A tryptophan in a loop, just beyond the end of a helix, marked the site studied on mesenchymal stem cell protein DSCD75 from Moraxellaceae. The binder was an antibody Fv, its heavy and light chains each numbered sequentially rather than by an antibody scheme. Every statement about binding rests on a computed assessment of a modelled structure, not on measurement.

Target sequence: MVVAGSTIQYRKRIRAFEKVTLKTKIVGIDARWMYIEQSMWVKGKPCSSALLRTGVTEGGRVIDTSRVLTALGQSEWELPPTGYVAEWIVSDADRPWPPVA

Starting Fv: VH: QVQLVQSGAEVKKPGSSVKVSCKASGGSSGIYAFSWVRQAPGQGLEWMGGIIPIIAFTNYAQKFQGRVTITADESTSTAYMELSSLRSEDTAVYYCARTEGEGLLKPKTSGVALPIWGQGTTVTVSS VL: QSALTQPASVSASPGQSITISCTGTSSDVKLIKKISWYQQHPGKAPKLLIFDVSKRPSGVSHRFSGSKSGNTASLTISGLQAEDEADYYCASLGKNFPWVFGTGTKVTVL

In silico complex, binder last:
Amino acid sequence: MVVAGSTIQYRKRIRAFEKVTLKTKIVGIDARWMYIEQSMWVKGKPCSSALLRTGVTEGGRVIDTSRVLTALGQSEWELPPTGYVAEWIVSDADRPWPPVA
Amino acid sequence: QVQLVQSGAEVKKPGSSVKVSCKASGGSSGIYAFSWVRQAPGQGLEWMGGIIPIIAFTNYAQKFQGRVTITADESTSTAYMELSSLRSEDTAVYYCARTEGEGLLKPKTSGVALPIWGQGTTVTVSS
Amino acid sequence: QSALTQPASVSASPGQSITISCTGTSSDVKLIKKISWYQQHPGKAPKLLIFDVSKRPSGVSHRFSGSKSGNTASLTISGLQAEDEADYYCASLGKNFPWVFGTGTKVTVL
């Protein structure tokens, strides 16, 4: 699995030695990428939230999500990116490569 | 080819927790899902939850939400199920089961079946 | 989640054929399309017999066959033998990865 992009919000400081619960949810699937929301929680309160663009790899190449879903018995599952996920995808596609800085 | 070996039987008091392990051997690779299924004495099979390690995804049956935690350690090919706040009605045999992995030349179940089962772990909750 | 309903028990004499039904609600036709069947002898883990309604894994006897009609999947055991005395479960993988197991059927060989 590779992470091809990410964005993160930090809302609340996590102090040293606090017990952190990590919550993960798939929030979008397109032809190549699975979009995962991953959040950190302390005592039932959210501290940060990341949105990740992830891909499953085989032989060093990202494989189509249709193959991943078929292997999981979920070939009919559709979760197209919507809302803030879709807007992030559009916005992130405009970032220059190579970078201007 | 893939075998699942579970940890041994446990006797627990009400209110405590139990953590059962399930170790895969025989070439555990590709895209697969673990499921935990329990069976109380004289009862049917009851799905508790599952994990898809490669995408770090877990899902729990609503009945167990808040009491069950399912994890996996890919370095040891081991899945875990922890059930907290145990009650006498949690007395059961706990099975792990797994789908086939992708990348093996098995034209088989493609995730729509559970072909691979552990031997079961008896958990007895007694007052 | 939806239940898959099976008869509680079925019995027949050696050599006969039996059929075990697995019925979903009318809203669960998609579950029936992906039914798998499991055999469980006392004290043993379930063993996969049939998947994807009618496909048989290698090593499973041709005496076991699966079918569906409408909102009901069926397992047929032909040429019933003493070792077929066991519990039988249908199951299906639902949307978003939950497994739904049928209520189970005890098969008795008379």

That tryptophan, target W77, initially met light N96 and F97 of CDR-L3, a loop that also hydrogen-bonded to target Q74. Heavy I31 and I52 rested on the target helix around L72, while heavy I55 and F57 reached target strand residues M34 and I26, respectively. Each step was compared with the parent, the best design up to that point.

## Step 1: heavy 56 and light 93

Heavy A56G with light L93F decreased predicted affinity, and the parent was kept. Heavy 56 still only grazed target T24, and the phenylalanine lay against target G73 as leucine had. A backbone hydrogen bond between heavy S110 and target G73 disappeared, possibly reflecting a shift that either replacement could have caused.

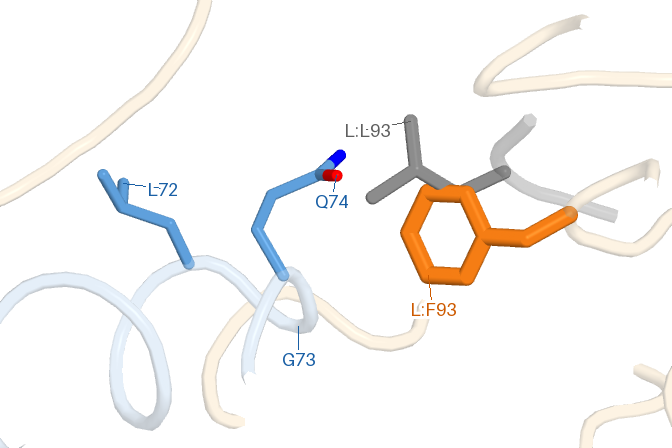
Light L93F beside target L72, G73 and Q74, with the old side chain gray, the new one orange and target residues blue. In every panel, a dashed line is a polar contact in that particular model; the description keeps to bonds found in a majority of the models.

## Step 2: light 93

Light L93G alone was predicted to be severely damaging and was discarded. Leucine had covered target G73, whereas the variant could not be placed reliably on the target. Glycine probably both removed a nonpolar surface and loosened CDR-L3.

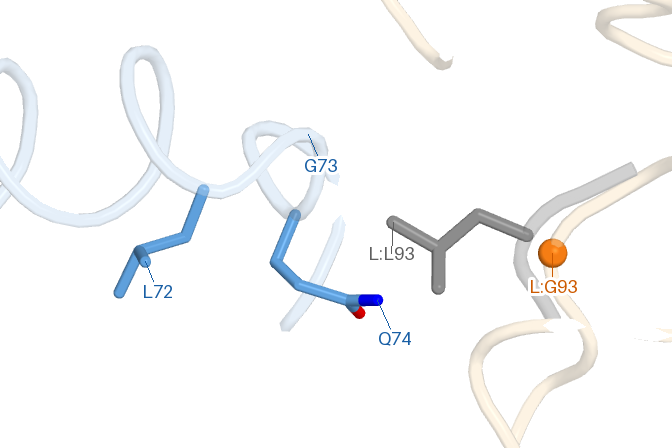
Light L93G laid onto the parent's pose, near target L72, G73 and Q74.

## Step 3: light 95

With light K95M, predicted affinity increased, and the variant became the parent. Lysine had only brushed target Q74 and W77, but methionine settled against the tryptophan. Better contact with the broad indole ring was the likely benefit.

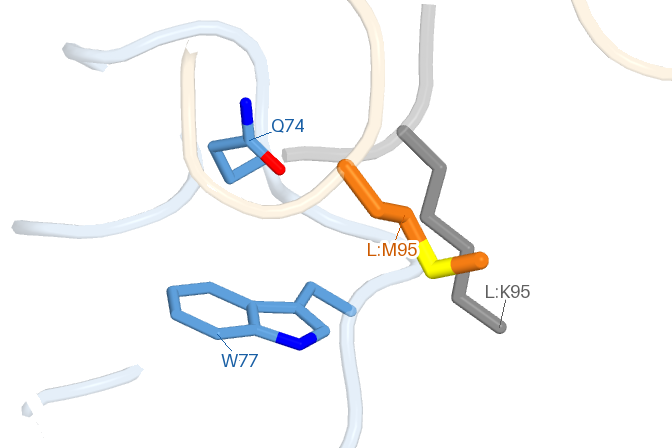
Light K95M with target Q74 and W77.

## Step 4: heavy 111 and light 34

Pairing heavy G111H with light K34A sharply decreased predicted affinity, so neither was kept. Histidine skimmed target A71, L72 and G73 as glycine had, and reached target T70. Alanine gave up lysine's faint contacts with target G73, S75 and E76, while light L93 gained contact with target Q74. These modest changes did not explain so large a loss.

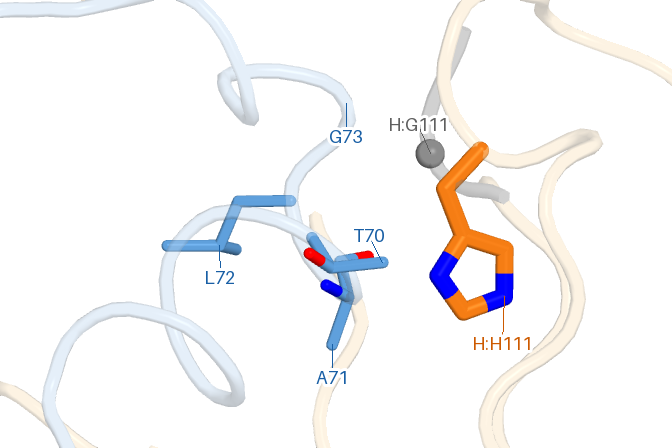
Heavy G111H alongside target T70, A71, L72 and G73.

## Step 5: heavy 55 and 112

Heavy I55L and V112G were predicted to be advantageous together, and both were carried forward. Leucine kept the contact with target M34 and added target I36, suggesting that its branching suited these nonpolar strand residues. Glycine in CDR-H3 largely withdrew from target G73, while target Q74 gained a hydrogen bond from light K34 and contact with light L93. Neither replacement could be credited alone.

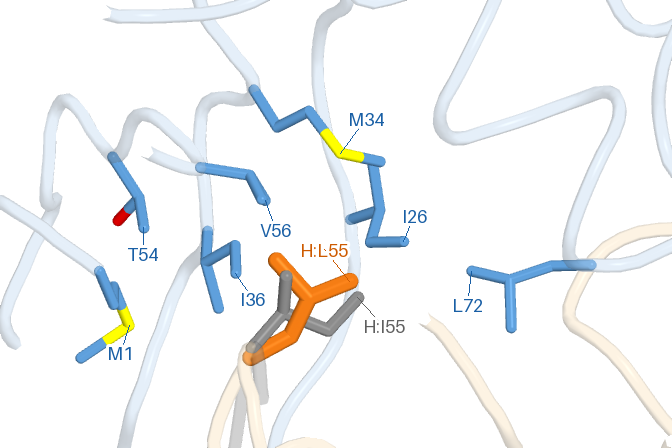
Heavy I55L among target residues including I26, M34, I36 and L72.

## Step 6: heavy 57 and light 97

Predicted affinity decreased steeply with heavy F57G and light F97R, and the parent stood. Heavy F57 had lain across target T24, K25 and I26, and light F97 against target I26, L72, Q74 and W77. No dependable binding arrangement emerged without them, plausibly because neither glycine nor charged arginine could supply the same nonpolar surface.

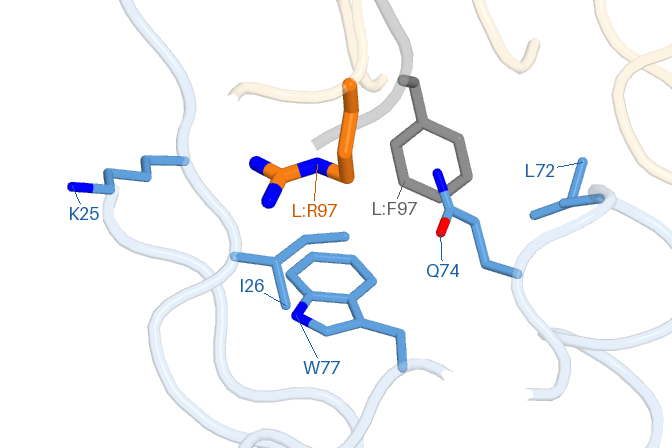
Light F97R superimposed on the parent's pose, with target K25, I26, L72, Q74 and W77.

## Step 7: heavy 110 and light 95

Heavy S110D with light M95R was predicted to be tolerated, but brought no gain and was not adopted. Aspartate lost serine's backbone hydrogen bond to target G73 and merely grazed target T70. Light K34 traded its hydrogen bonds to target G73 and Q74 for bonding to S75. Arginine lay against target W77 as methionine had, suggesting that contact with the ring mattered more than neutrality.

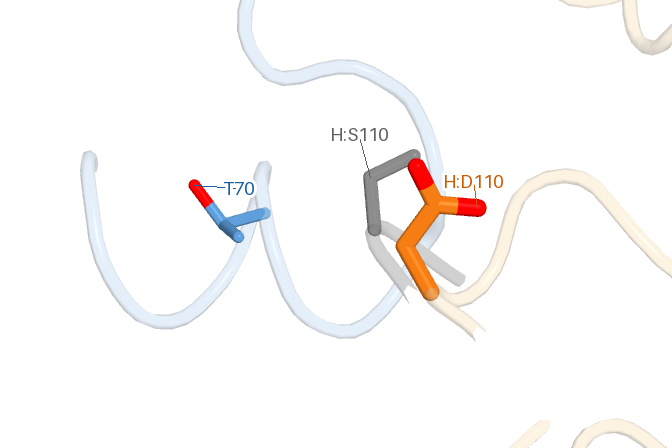
Heavy S110D near target T70.

## Step 8: heavy 57 and light 96

The combination of heavy F57R and light N96V was predicted to be highly damaging and was dropped. The original residues had contacted target T24 through I26 and target W77, respectively, but the variant's placement was uncertain. Arginine may have been ill suited beside target K25, though valine could also have contributed.

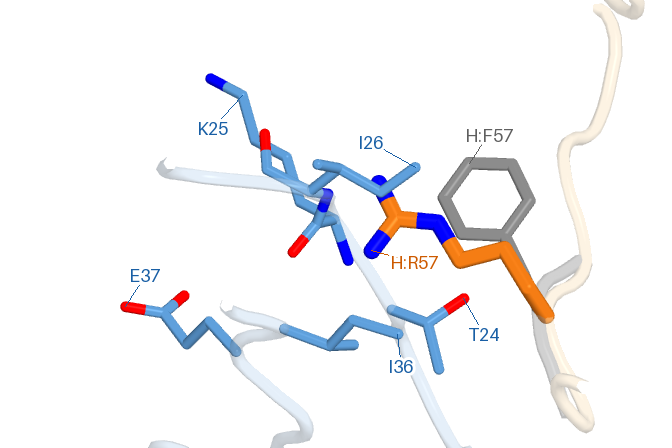
Heavy F57R laid onto the parent's pose, near target T24, K25, I26, I36 and E37.

## Step 9: heavy 52 and 54

Heavy I52E and I54W greatly decreased predicted affinity and were rejected. The isoleucines had rested on target L72 and V56, respectively, and no convincing complex was modelled without them. A carboxylate beside leucine would be costly to bury, and tryptophan may have been too bulky.

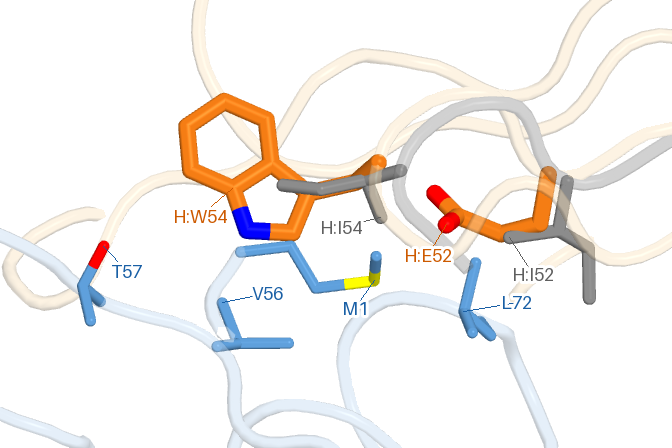
Heavy I52E and I54W with target M1, V56, T57 and L72.

## Step 10: light 93

Light L93E caused a large decrease in predicted affinity, leaving the parent in place. Leucine had contacted target G73 and Q74, but glutamate made no lasting contact, and light K34 lost its hydrogen bond to target Q74. Taken with the glycine and phenylalanine variants, this suggested a preference for a nonpolar side chain of leucine's size.

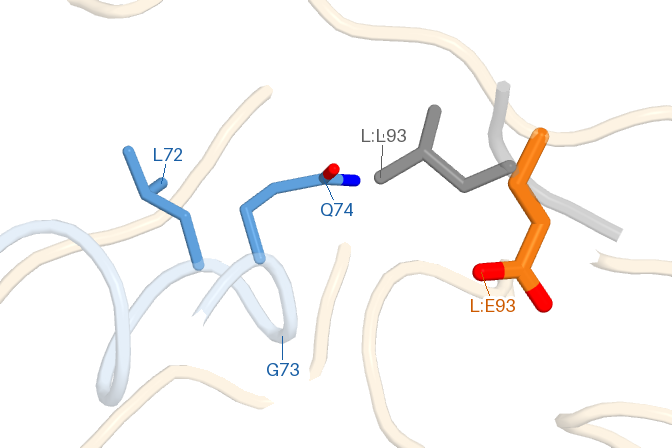
Light L93E beside target L72, G73 and Q74.

## Step 11: heavy 55 and 57

Together, heavy L55M and F57N were predicted to be strongly damaging, and both were set aside. Methionine kept target M34 but exchanged I36 for I26, while asparagine retained only target I26 from the stretch phenylalanine had covered. The light chain's contacts shifted too: its K34 and L93 released target Q74, and its F97 left target I26. New contacts from light M95 to target E76 and from light N96 to target Q74 apparently did not compensate.

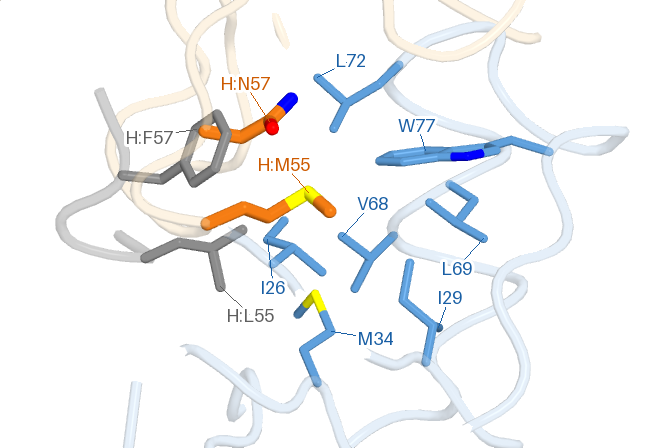
Heavy L55M and F57N amid target residues including I26, M34, L72 and W77.

## Step 12: heavy 32 and light 95

Heavy Y32N with light M95P increased predicted affinity, giving a new parent. Heavy 32 remained at the fringe of target L72, proline preserved the contact with target W77, and light K34 lost its hydrogen bonds to target G73 and Q74. The contacts thus offered no clear explanation. Proline may have stiffened CDR-L3 in a useful shape, but it was not tested alone.

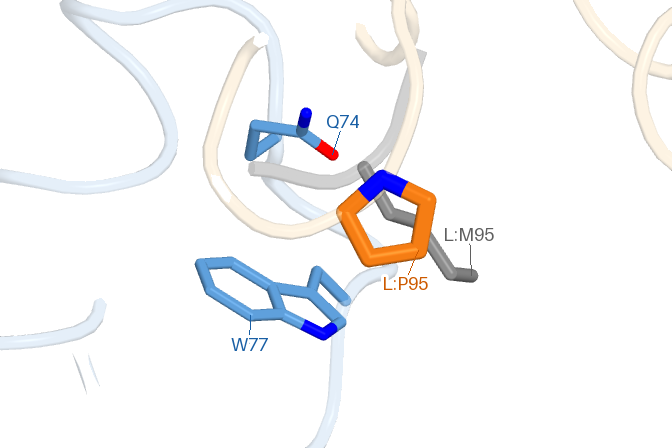
Light M95P with target Q74 and W77.

## Step 13: heavy 34

Heavy F34S was predicted to be damaging, so the parent was retained. Neither residue consistently touched the target, implying an indirect effect. Heavy I31 lost target V68, and heavy E102 lost both its salt bridge to target R67 and its proximity to like-charged target E58. Meanwhile, heavy L104 and L105 gained contact with target A71 and E58, respectively.

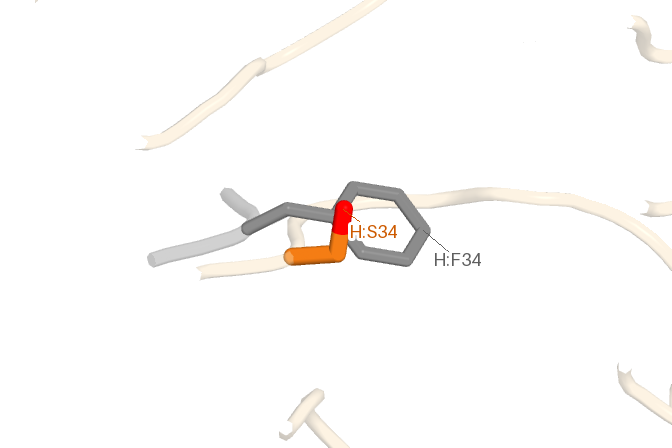
Heavy F34S, with no target residue close enough to be drawn.

## Step 14: heavy 32 and 34

When heavy F34S was combined with the reversion heavy N32Y, predicted affinity increased, and this variant became the parent. Tyrosine, like asparagine, only brushed target L72, and serine made no steady contact, although light L93 gained a backbone hydrogen bond to target Q74. Only heavy 32 distinguished this variant from the previous one, so tyrosine was favored over asparagine when serine occupied heavy 34. The two positions may have shaped CDR-H1 jointly.

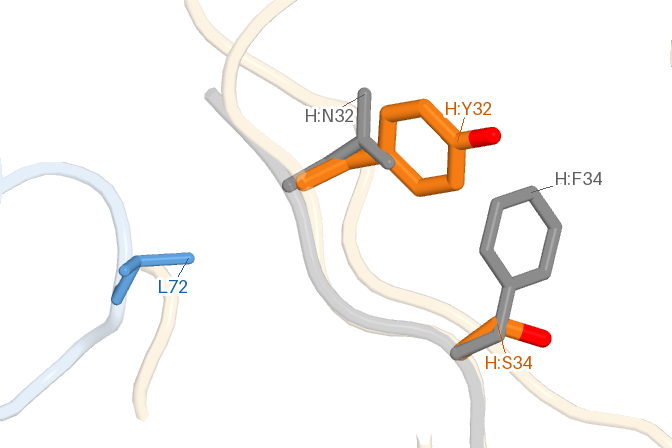
Heavy N32Y and F34S with target L72.

## Step 15: light 97

Light F97Y sharply decreased predicted affinity and was not kept. Phenylalanine had nestled among target I26, L72, Q74 and W77, whereas tyrosine held no stable contact. Light L93 also lost its hydrogen bond to target Q74, and light N96 its packing against target I26, although light K34 gained target E76. This largely nonpolar patch probably had no room or partner for the added hydroxyl.

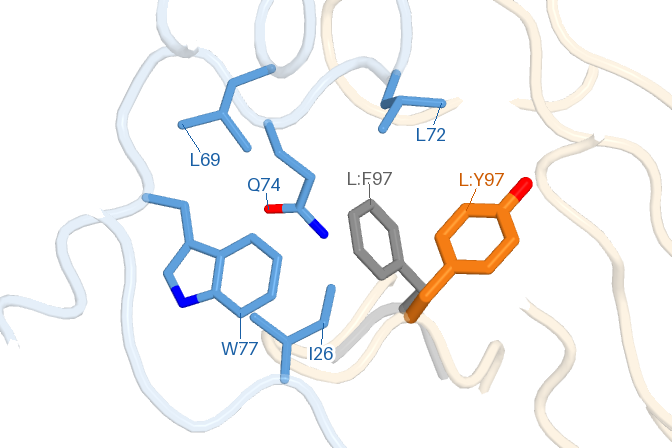
Light F97Y among target I26, L69, L72, Q74 and W77.

## Step 16: heavy 54 and 57

Heavy I54P with F57Y was predicted to be very damaging, and the parent remained. Tyrosine preserved the contacts with target T24, K25 and I26, but proline only skimmed target M1 and V56, where isoleucine had sat firmly against V56. That pointed toward the proline, without excluding a cost from the tyrosine.

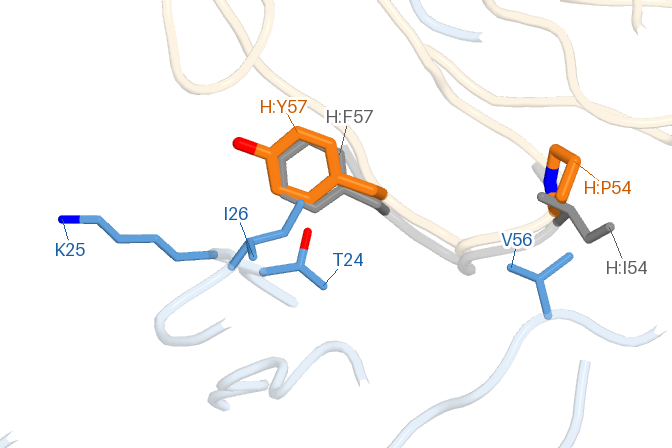
Heavy I54P and F57Y with target T24, K25, I26 and V56.

## Step 17: light 93 and 96

A large decrease in predicted affinity followed light L93V and N96D, which were discarded. The shorter valine lost target G73 and the backbone hydrogen bond to target Q74, which it now scarcely reached. Aspartate kept target W77 and formed a salt bridge with target K25, but surrendered asparagine's packing and hydrogen bond to target I26. Light F97 also left target I26, and heavy Q65 left target K23. The new charge pair seemingly could not repay the loss of fit.

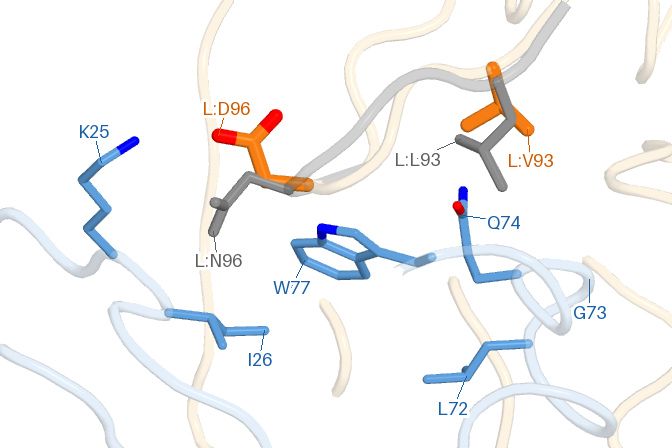
Light L93V and N96D with target K25, I26, L72, G73, Q74 and W77.

## What the predictions favored

The best design came from step 14, with predicted affinity far above that of the start and a confidently modelled interface. Its net replacements were heavy F34S, I55L and V112G, and light K95P.

Final Fv: VH: QVQLVQSGAEVKKPGSSVKVSCKASGGSSGIYASSWVRQAPGQGLEWMGGIIPILAFTNYAQKFQGRVTITADESTSTAYMELSSLRSEDTAVYYCARTEGEGLLKPKTSGGALPIWGQGTTVTVSS VL: QSALTQPASVSASPGQSITISCTGTSSDVKLIKKISWYQQHPGKAPKLLIFDVSKRPSGVSHRFSGSKSGNTASLTISGLQAEDEADYYCASLGPNFPWVFGTGTKVTVL

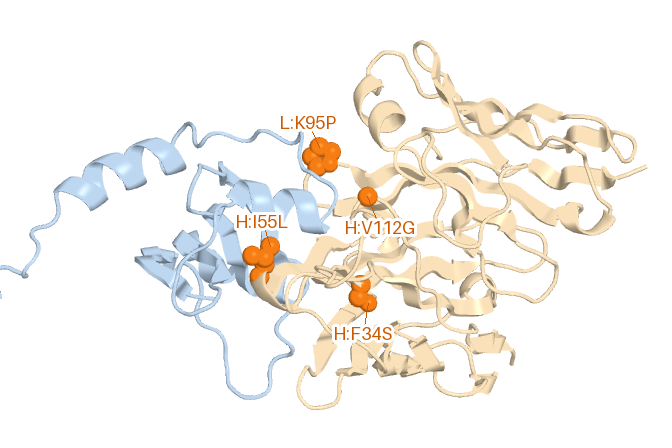
The final complex, with the target pale blue, the binder pale orange and side chains that differ from the start as orange spheres.

The predictions favored close nonpolar coverage of target I26, L72 and W77. In CDR-L3, single replacements gave the clearest support to phenylalanine at light 97 and leucine at light 93. Light 95 accepted varied side chains that lay against target W77, including methionine and, in paired replacements, arginine and proline. Hydrogen bonds bordered this patch, from light N96 to the backbone of target I26 and from the backbones of light L93 and G94 to target Q74.

On the heavy chain, the favored design set aliphatic I31, I52, I54 and L55 against the target's helix and its strand residues M34 and V56. Heavy F57 spanned target T24 through I26, and heavy E102 and light K33 formed salt bridges with target R67 and E76, respectively. The preferences in CDR-H2 were less certain, because every replacement there had a partner.

The predictions argued against shrinking or charging light L93, adding even a hydroxyl to light F97, or trading the nonpolar contacts of CDR-H2 for polar ones. They favored serine at heavy 34 alongside tyrosine at heavy 32, but not alongside asparagine, so even a position away from the target had to be judged with its neighbors.